The target is a xylose isomerase-like TIM barrel domain-containing protein from Chloroflexota.

Target sequence: MVGLLFGTAGIPGSTKIKSTQSGIERIAELGLGCMEMEFVRGVRMSEAGAYLVAETAAKTGVKLSAHAPYFLNFNAHEPEKIRASQERLLQTARIAWLCGAESVVFHAAFYLGDSPEKVYDTVKKHLRGTLTQLKQENNQVCIRW

Starting minibinder: MSEIERAREIAREGIKKFLDKNGETFSALRSSDNDPVRFIALIELDGKSYHVRLMVDEDDESFEFTFRN

Predicted structure:
């Protein structure tokens, strides 16, 4: 079984007003089905803004996803960098959930000389805390990496 | 061929077919931003879901790939 939706990462280039809401409306106008919101330099959207985005997505039927900030490293050797990565992902997931997004995607790690198997295990370990916190908040956004 | 490579091929072929039917759509996506268009394909294949990013250029095609947990 194959389900298939197409859209853009970020607001379509022909969108006149540079807002997430206008981007979603433009996606629908162009006959596309999804859009990835870009929080690559941090989450700056308010909760009020997120609810308005959710309204627009529901009205148009456009499916949303979000991209967390770049330079996360769940394989960092410094504990403070791990904690910062966890917090940035959590912040993204909270806003994404309020927007009605289905998933958050991100680049999880830099290998720093470690084997792929070790990196996978380390990332998985450090993600567990973030996933537990999201579950406690009843946040059902899918975390993809 | 891996599941990731299958998802990428499904995304590439699907986007190509979509653009062949909707040529104006590609122009509308490109004209006010960067030269390459960053497409997203959300794919469900055999009960698993994939999130595929593709960069598409007038002359070339490039890929950026992300997938399910």
């Amino acid at each position: 079984m194959v389900g298939l939706l197409f859209g853009t990462a970020g607001i379509p280039g022909s969108t006149k007003i540079k807002s997430t809401q206008s981007g979603i409306e433009r996606i629908a106008e162009l006959g596309l089905g999804c859009m990835e919101m870009e929080f690559v330099r941090g989450v700056r959207m308010s909760e009020a803004g997120a609810y308005l985005v959710a309204e627009t997505a529901a009205k148009t039927g456009v499916k949303l996803s979000a991209h967390a900030p770049y330079f996360l490293n769940f394989n960092a050797h410094e504990p403070e960098k791990i904690r910062a990565s966890q917090e940035r992902l959590l912040q993204t997931a909270r806003i994404a959930w309020l927007c009605g997004a289905e998933s958050v995607v991100f680049h999880a790690a830099f290998y720093l000389g470690d084997s792929p198997e070790k990196v996978y295990d380390t990332v998985k370990k450090h993600l567990r805390g973030t996933l537990t916190q999201l579950k406690q908040e009843n946040n059902q956004v899918c975390i993809r990496w | 061929m891996s599941e990731i490579e299958r998802a990428r091929e499904i995304a590439r072929e699907g986007i190509k077919k979509f653009l062949d039917k909707n040529g104006e759509t590609f122009s509308a996506l490109r004209s006010s931003d960067n030269d390459p268009v960053r497409f997203i394909a959300l794919i469900e294949l055999d009960g698993k879901s994939y999130h595929v990013r593709l960069m598409v250029d007038e002359d070339d095609e490039s890929f950026e790939f992300t997938f399910r947990n």

All structures and outcomes here are computed, and none has been confirmed by experiment.

## Round 1: A28L/R53H/L54I

Binder A28, in helix 2, hydrogen-bonds through its backbone to target S14. In strand 2, R53 forms salt bridges with target E36 and E38, while L54 has no steady partner. What does A28L/R53H/L54I do?

Prediction: Affinity increases, and this design becomes the parent. L28 keeps the backbone bonds and adds packing against target S14 and L30, I54 reaches target F6, and H53 hydrogen-bonds to E36. Added nonpolar contact may outweigh the lost salt bridges, though no single replacement can be credited.

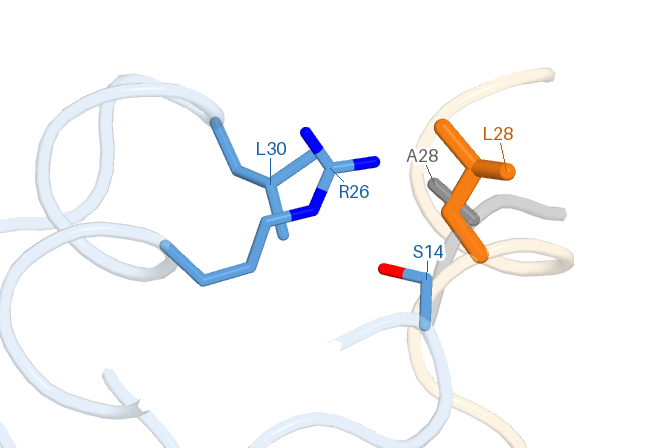
A28L near target S14, R26 and L30, with the old side chain gray, the new one orange and target residues blue. Here and below, any dashes link polar atoms that lie close in one sampled model; a bond that most other predictions lack is treated as absent in the text.

## Round 2: L42H/E44L/H53K

In binder strand 1, L42 and E44 pair with the backbone of target L5 and G3, and L42 also rests on target C34. Binder H53 holds target E36. How does L42H/E44L/H53K fare?

Prediction: Binding is weaker in the model, so the parent stays. The strand pairing survives, but K53 finds no steady partner, binder H51 lets go of target E36 and V105, and I54 leaves target F6. Binder R68 gains a salt bridge to E36, which apparently does not make up for the loosening of strand 2.

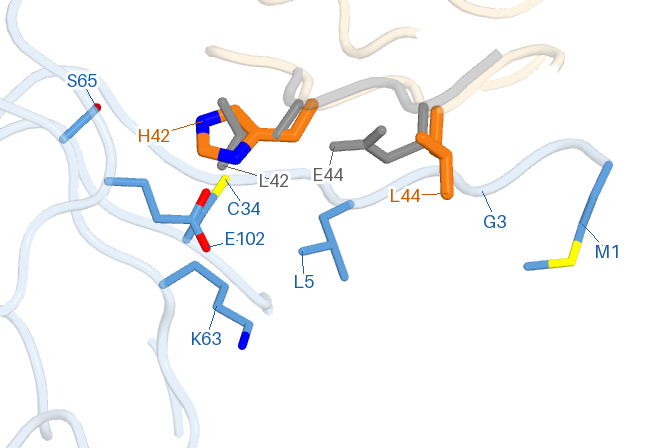
L42H/E44L with target M1, G3, L5, C34, K63, S65 and E102.

## Round 3: F18L

Binder F18, in helix 1, lies against target L32. What happens when F18L exchanges the ring for a branched aliphatic side chain?

Prediction: The replacement is favored by the calculation and joins the parent. L18 touches target F6 as well as L32, suggesting that leucine fits this hydrophobic patch better than the larger, flat ring.

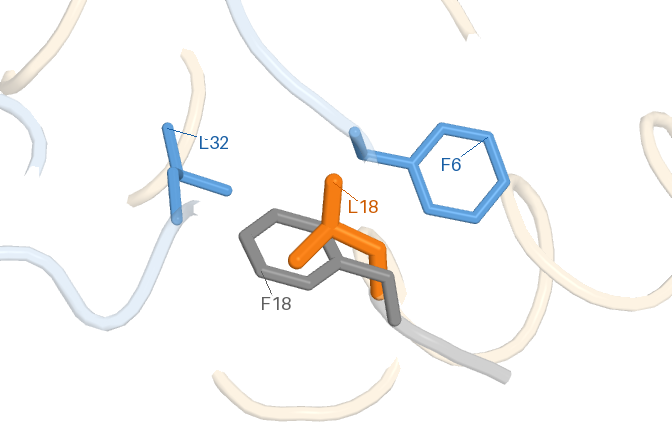
F18L beside target F6 and L32.

## Round 4: S31Q

Binder S31 sits in a loop and only grazes target G13. Does the longer polar side chain of S31Q make a difference?

Prediction: The effect is neutral, and the parent is unchanged. Q31 hydrogen-bonds to the backbone of target A9 and I11, while binder S49 loses its bond to target R144. The new bonds may do little more than replace bonds to water.

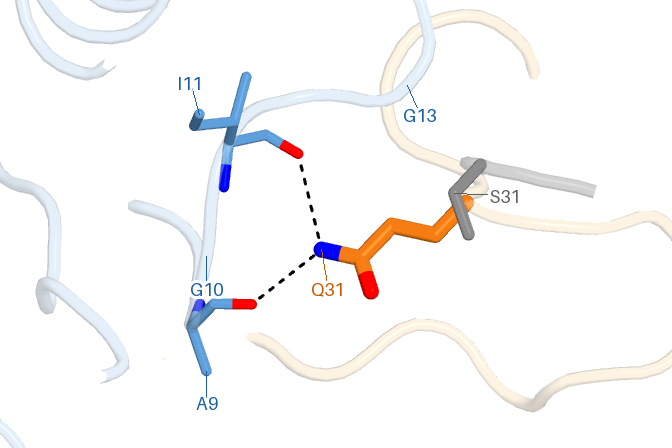
S31Q with target A9, G10, I11 and G13.

## Round 5: L29V/S31Q

Binder L29, in helix 2, contacts target T8 and P12 and shares a backbone hydrogen bond with G13, which binder S31 brushes. What comes of L29V/S31Q?

Prediction: The model gives stronger binding, and both replacements are carried forward. V29 keeps T8 and G13 but gives up P12, and Q31 bonds to the backbone of target I11. Since S31Q alone was neutral, the gain points to valine or to the combination. A shorter side chain may let the helix settle more comfortably against the target.

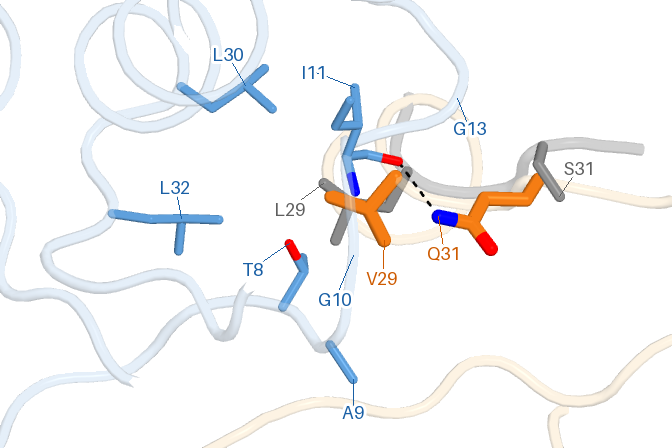
L29V/S31Q among target T8, A9, G10, I11, G13, L30 and L32.

## Round 6: I15M/N69Q

Binder I15, in helix 1, leans on target F6, and the terminal N69 makes only glancing contact with target I143, R144 and W145. Does I15M/N69Q shift the balance?

Prediction: Affinity is essentially unchanged, and neither replacement is kept. M15 still meets F6 and Q69 remains at the margin, so each seems to do its predecessor's job.

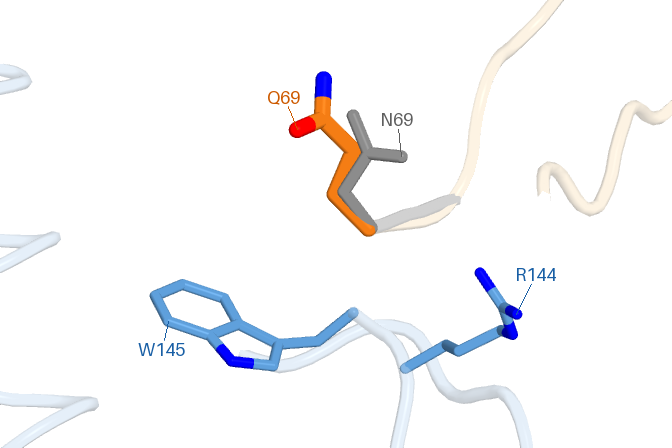
N69Q near target R144 and W145.

## Round 7: I40V

Binder I40, in strand 1, pairs with the backbone of target G7 and nestles against T8, A9, C34 and E36. What is the effect of removing one carbon with I40V?

Prediction: The calculation has no clear preference, so I40 stays. Valine retains the same partners, probably because it is also hydrophobic and β-branched, a shape well suited to strands.

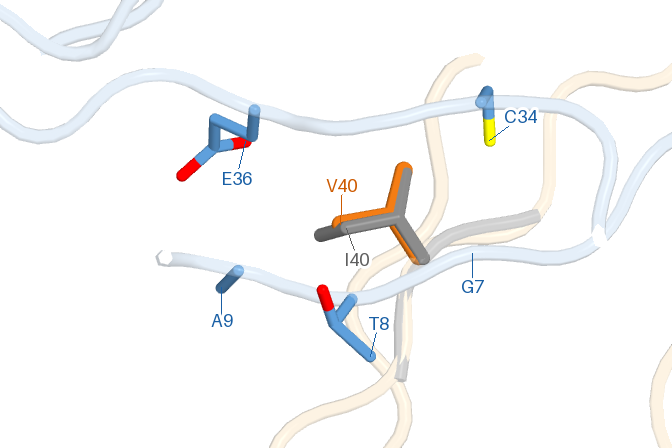
I40V with target G7, T8, A9, C34 and E36.

## Round 8: T66N/N69Q

Binder T66, in strand 3, has no lasting contact with the target, and N69 skims target I143, R144 and W145. How does the model respond to T66N/N69Q?

Prediction: The pair is neutral and is set aside. N66 remains unengaged, Q69 forms a backbone hydrogen bond with target W145, and binder R68 bonds to the backbone of target F106. Such bonds near a mobile chain end may be worth little.

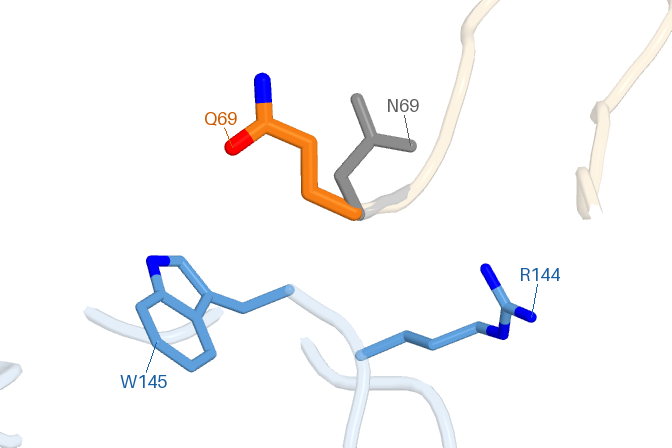
N69Q beside target R144 and W145.

## Round 9: I15M/T66N/N69Q

In the parent, I15 touches target F6, T66 lacks a steady partner, and N69 lies loosely by the target's C-terminus. What happens when they change together as I15M/T66N/N69Q?

Prediction: The design is about as likely to bind as the parent, which is retained. M15 keeps F6, while N66 and Q69 engage little. Binder R68 again reaches the backbone of target F106, but I43 loses target L4, and these small shifts may cancel.

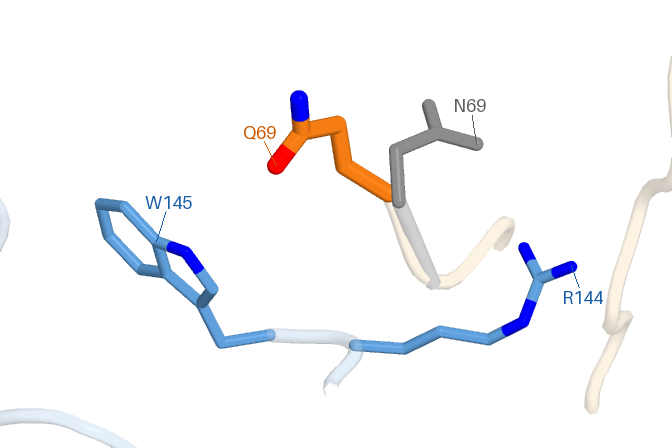
N69Q, with target R144 and W145 drawn.

## Round 10: I15M

Binder I15 presents a branched side chain to target F6. What does the unbranched, more flexible methionine of I15M do on its own?

Prediction: Computed binding holds steady, and I15 remains. M15 contacts the same ring, so this position appears to accept either hydrophobic shape.

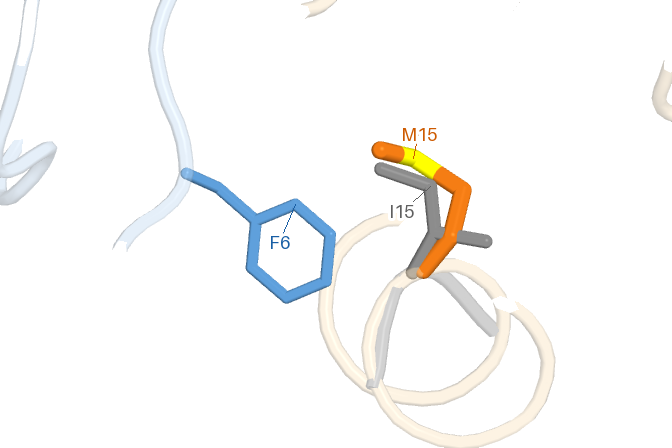
I15M against target F6.

## Round 11: L28A/I40S/E44F

Binder L28 rests on target S14 and L30, I40 covers target T8, A9, C34 and E36, and E44 pairs with target G3. Where does L28A/I40S/E44F lead?

Prediction: Affinity decreases, and the parent stands. S40 keeps its backbone bond to target G7 but packs only against T8, and A28 retains L30 while losing the packing on S14. F44 adds contact with target L5. Lost hydrophobic bulk, especially at position 40, is a plausible cause, though the replacements are not tested separately.

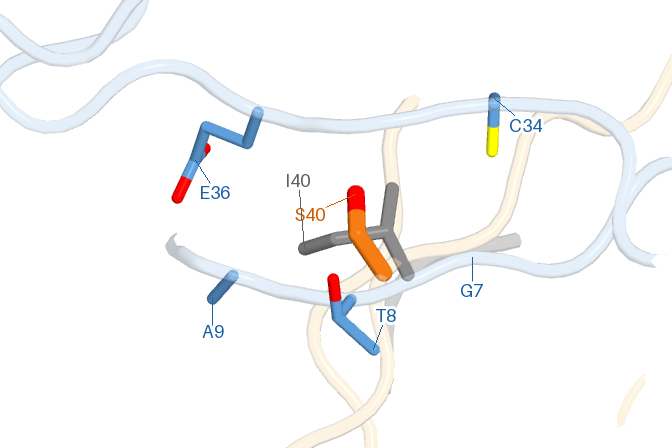
I40S with target G7, T8, A9, C34 and E36.

## Round 12: E44D

Binder E44 lies against target G3 and hydrogen-bonds to it, backbone to backbone. Does shortening the acid with E44D matter?

Prediction: The replacement is neutral and is not adopted. D44 loses the packing but keeps the hydrogen bond, suggesting that the main chain does most of the work here.

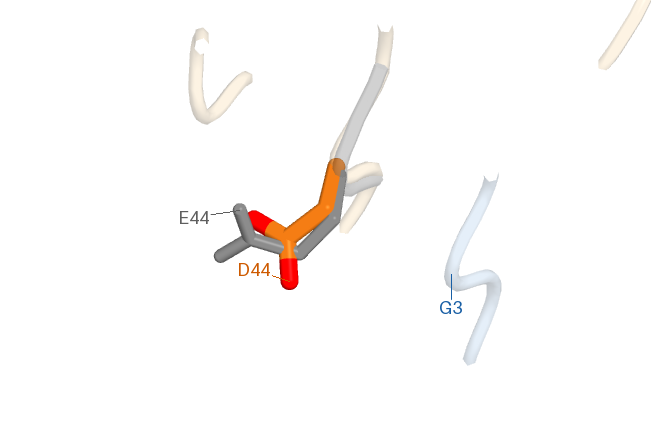
E44D next to target G3.

## Round 13: V29W/I40L/L42V

Binder V29 contacts target T8 and G13. In strand 1, I40 covers target T8, A9, C34 and E36, and L42 also touches C34. All three stay hydrophobic in V29W/I40L/L42V, so what follows?

Prediction: The combination is strongly deleterious, and the parent is kept. W29 leaves T8 and the backbone bond to G13 for target L30 and L32. L40 shifts off T8 and A9 toward target M35, V42 loses C34, and binder H51 releases target E36 and V105. Shape probably matters as much as hydrophobicity here, although the loss cannot be assigned to one replacement.

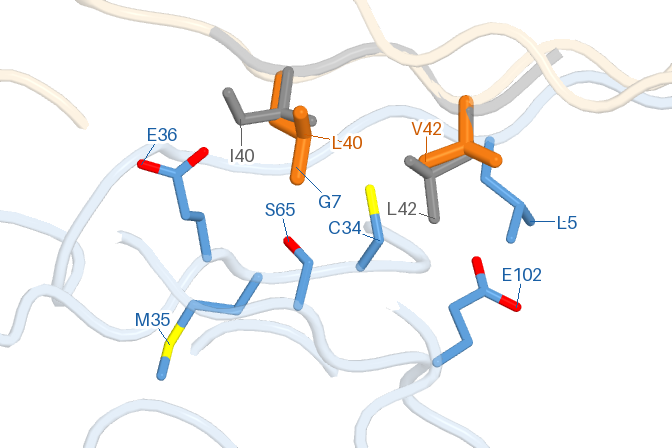
I40L/L42V with target L5, G7, C34, M35, E36, S65 and E102.

## Round 14: A41T/D46E/R68N

Binder A41, in strand 1, faces target F6, and loop residue D46 makes a backbone hydrogen bond with target M1. R68, in strand 3, touches target V105 and bonds to R144. How is A41T/D46E/R68N judged?

Prediction: The calculation disfavors it, leaving the parent in place. E46 loses the bond to M1, N68 keeps both partners, and T41 keeps F6 while adding a bond to the backbone of target L5. A frayed strand end or a polar group beside F6 could be responsible, but the contacts do not settle it.

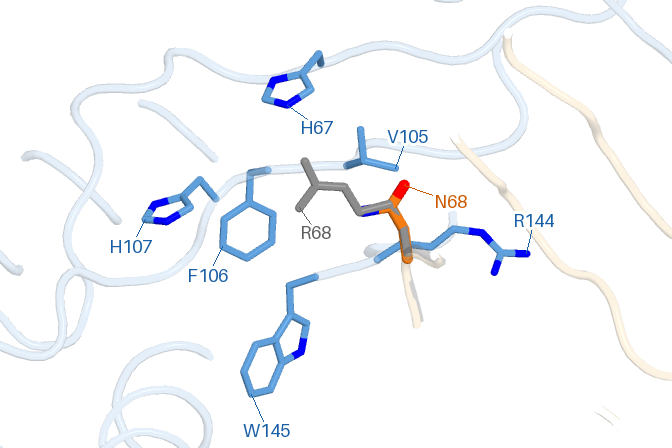
R68N among target H67, V105, F106, H107, R144 and W145.

## Round 15: I10V/R38A/E44R

Binder I10, in helix 1, touches target V2 and L4. In strand 1, R38 and E44 pack against target A9 and G3, respectively, and pair with their backbones. What results from I10V/R38A/E44R?

Prediction: Affinity hardly moves, so the parent carries on. V10 keeps only L4, while A38 and R44 lose their packing but preserve the backbone bonds. Tolerance of both a removed and a reversed charge suggests that these strand positions depend little on their side chains.

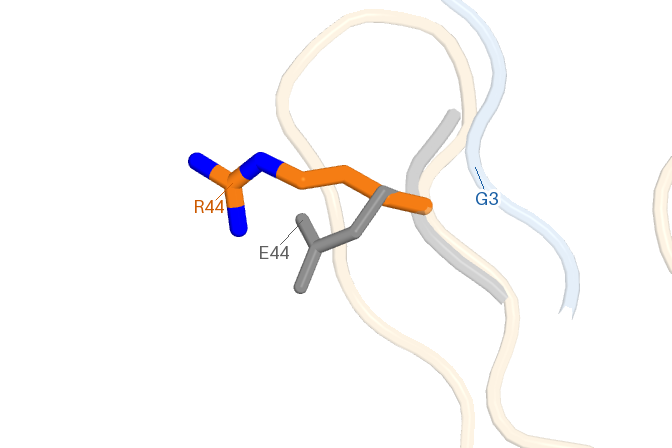
R44 replacing E44 beside target G3.

## Round 16: T25L/R38H/N69Q

Binder T25, in helix 2, has no steady target contact in this parent. R38 pairs with and rests on target A9, and N69 hovers by target I143, R144 and W145. What about T25L/R38H/N69Q?

Prediction: The set is beneficial and becomes the parent. L25 settles onto target L30 and L32, H38 keeps the backbone bond to A9, and Q69 bonds to the backbone of W145. Because N69Q appeared earlier only in neutral designs, the new leucine packing is the likeliest explanation, though a contribution from H38 is not excluded.

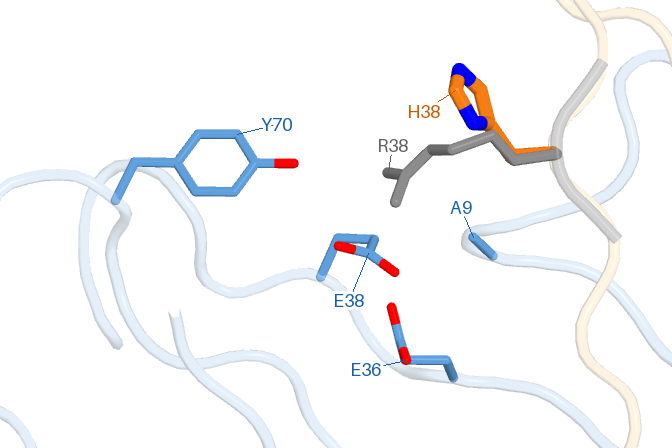
R38H with target A9, E36, E38 and Y70.

## What the target wants

The best design overall comes from round 16 and carries F18L/T25L/A28L/L29V/S31Q/R38H/R53H/L54I/N69Q. Its interface is modelled with confidence, and its predicted binding is far stronger than that of the starting design.

Final sequence: MSEIERAREIAREGIKKLLDKNGELFSLVRQSDNDPVHFIALIELDGKSYHVHIMVDEDDESFEFTFRQ

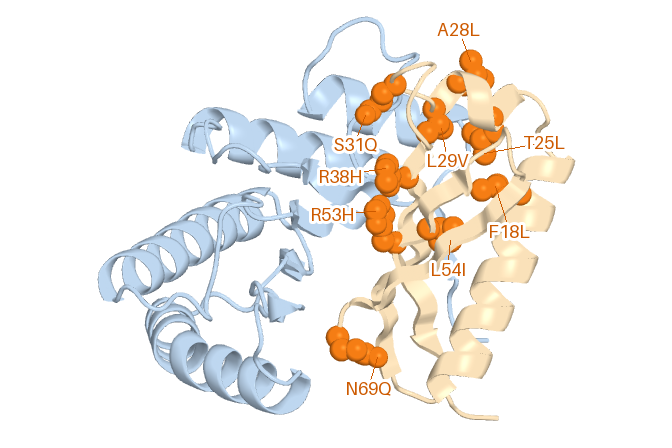
The whole final complex, with the target pale blue, the binder pale orange and side chains that differ from the start as orange spheres.

The predictions favor a binder strand that pairs with target G3, L5, G7 and A9 through positions 44, 42, 40 and 38. The outer positions, 38 and 44, tolerate varied side chains. Position 40 does well with isoleucine or valine, and leucine at 42 maintains contact with target C34.

Around that strand, the model favors aliphatic packing. Binder I10 and I43 cover target L4, while I15 (or methionine), L18, A41 and I54 surround target F6. Leucines at 18, 25 and 28 cover the patch formed by target L30 and L32, and a compact valine at 29 sits against target T8. Binder H51 supplies a hydrogen bond to target E36, whereas extra hydrogen bonds from positions 31 and 69 show no clear predicted benefit in themselves.

The calculations argue for avoiding designs that put tryptophan at 29, serine or leucine at 40, or that pull binder H51 away from target E36, bearing in mind that each of these arose alongside other changes.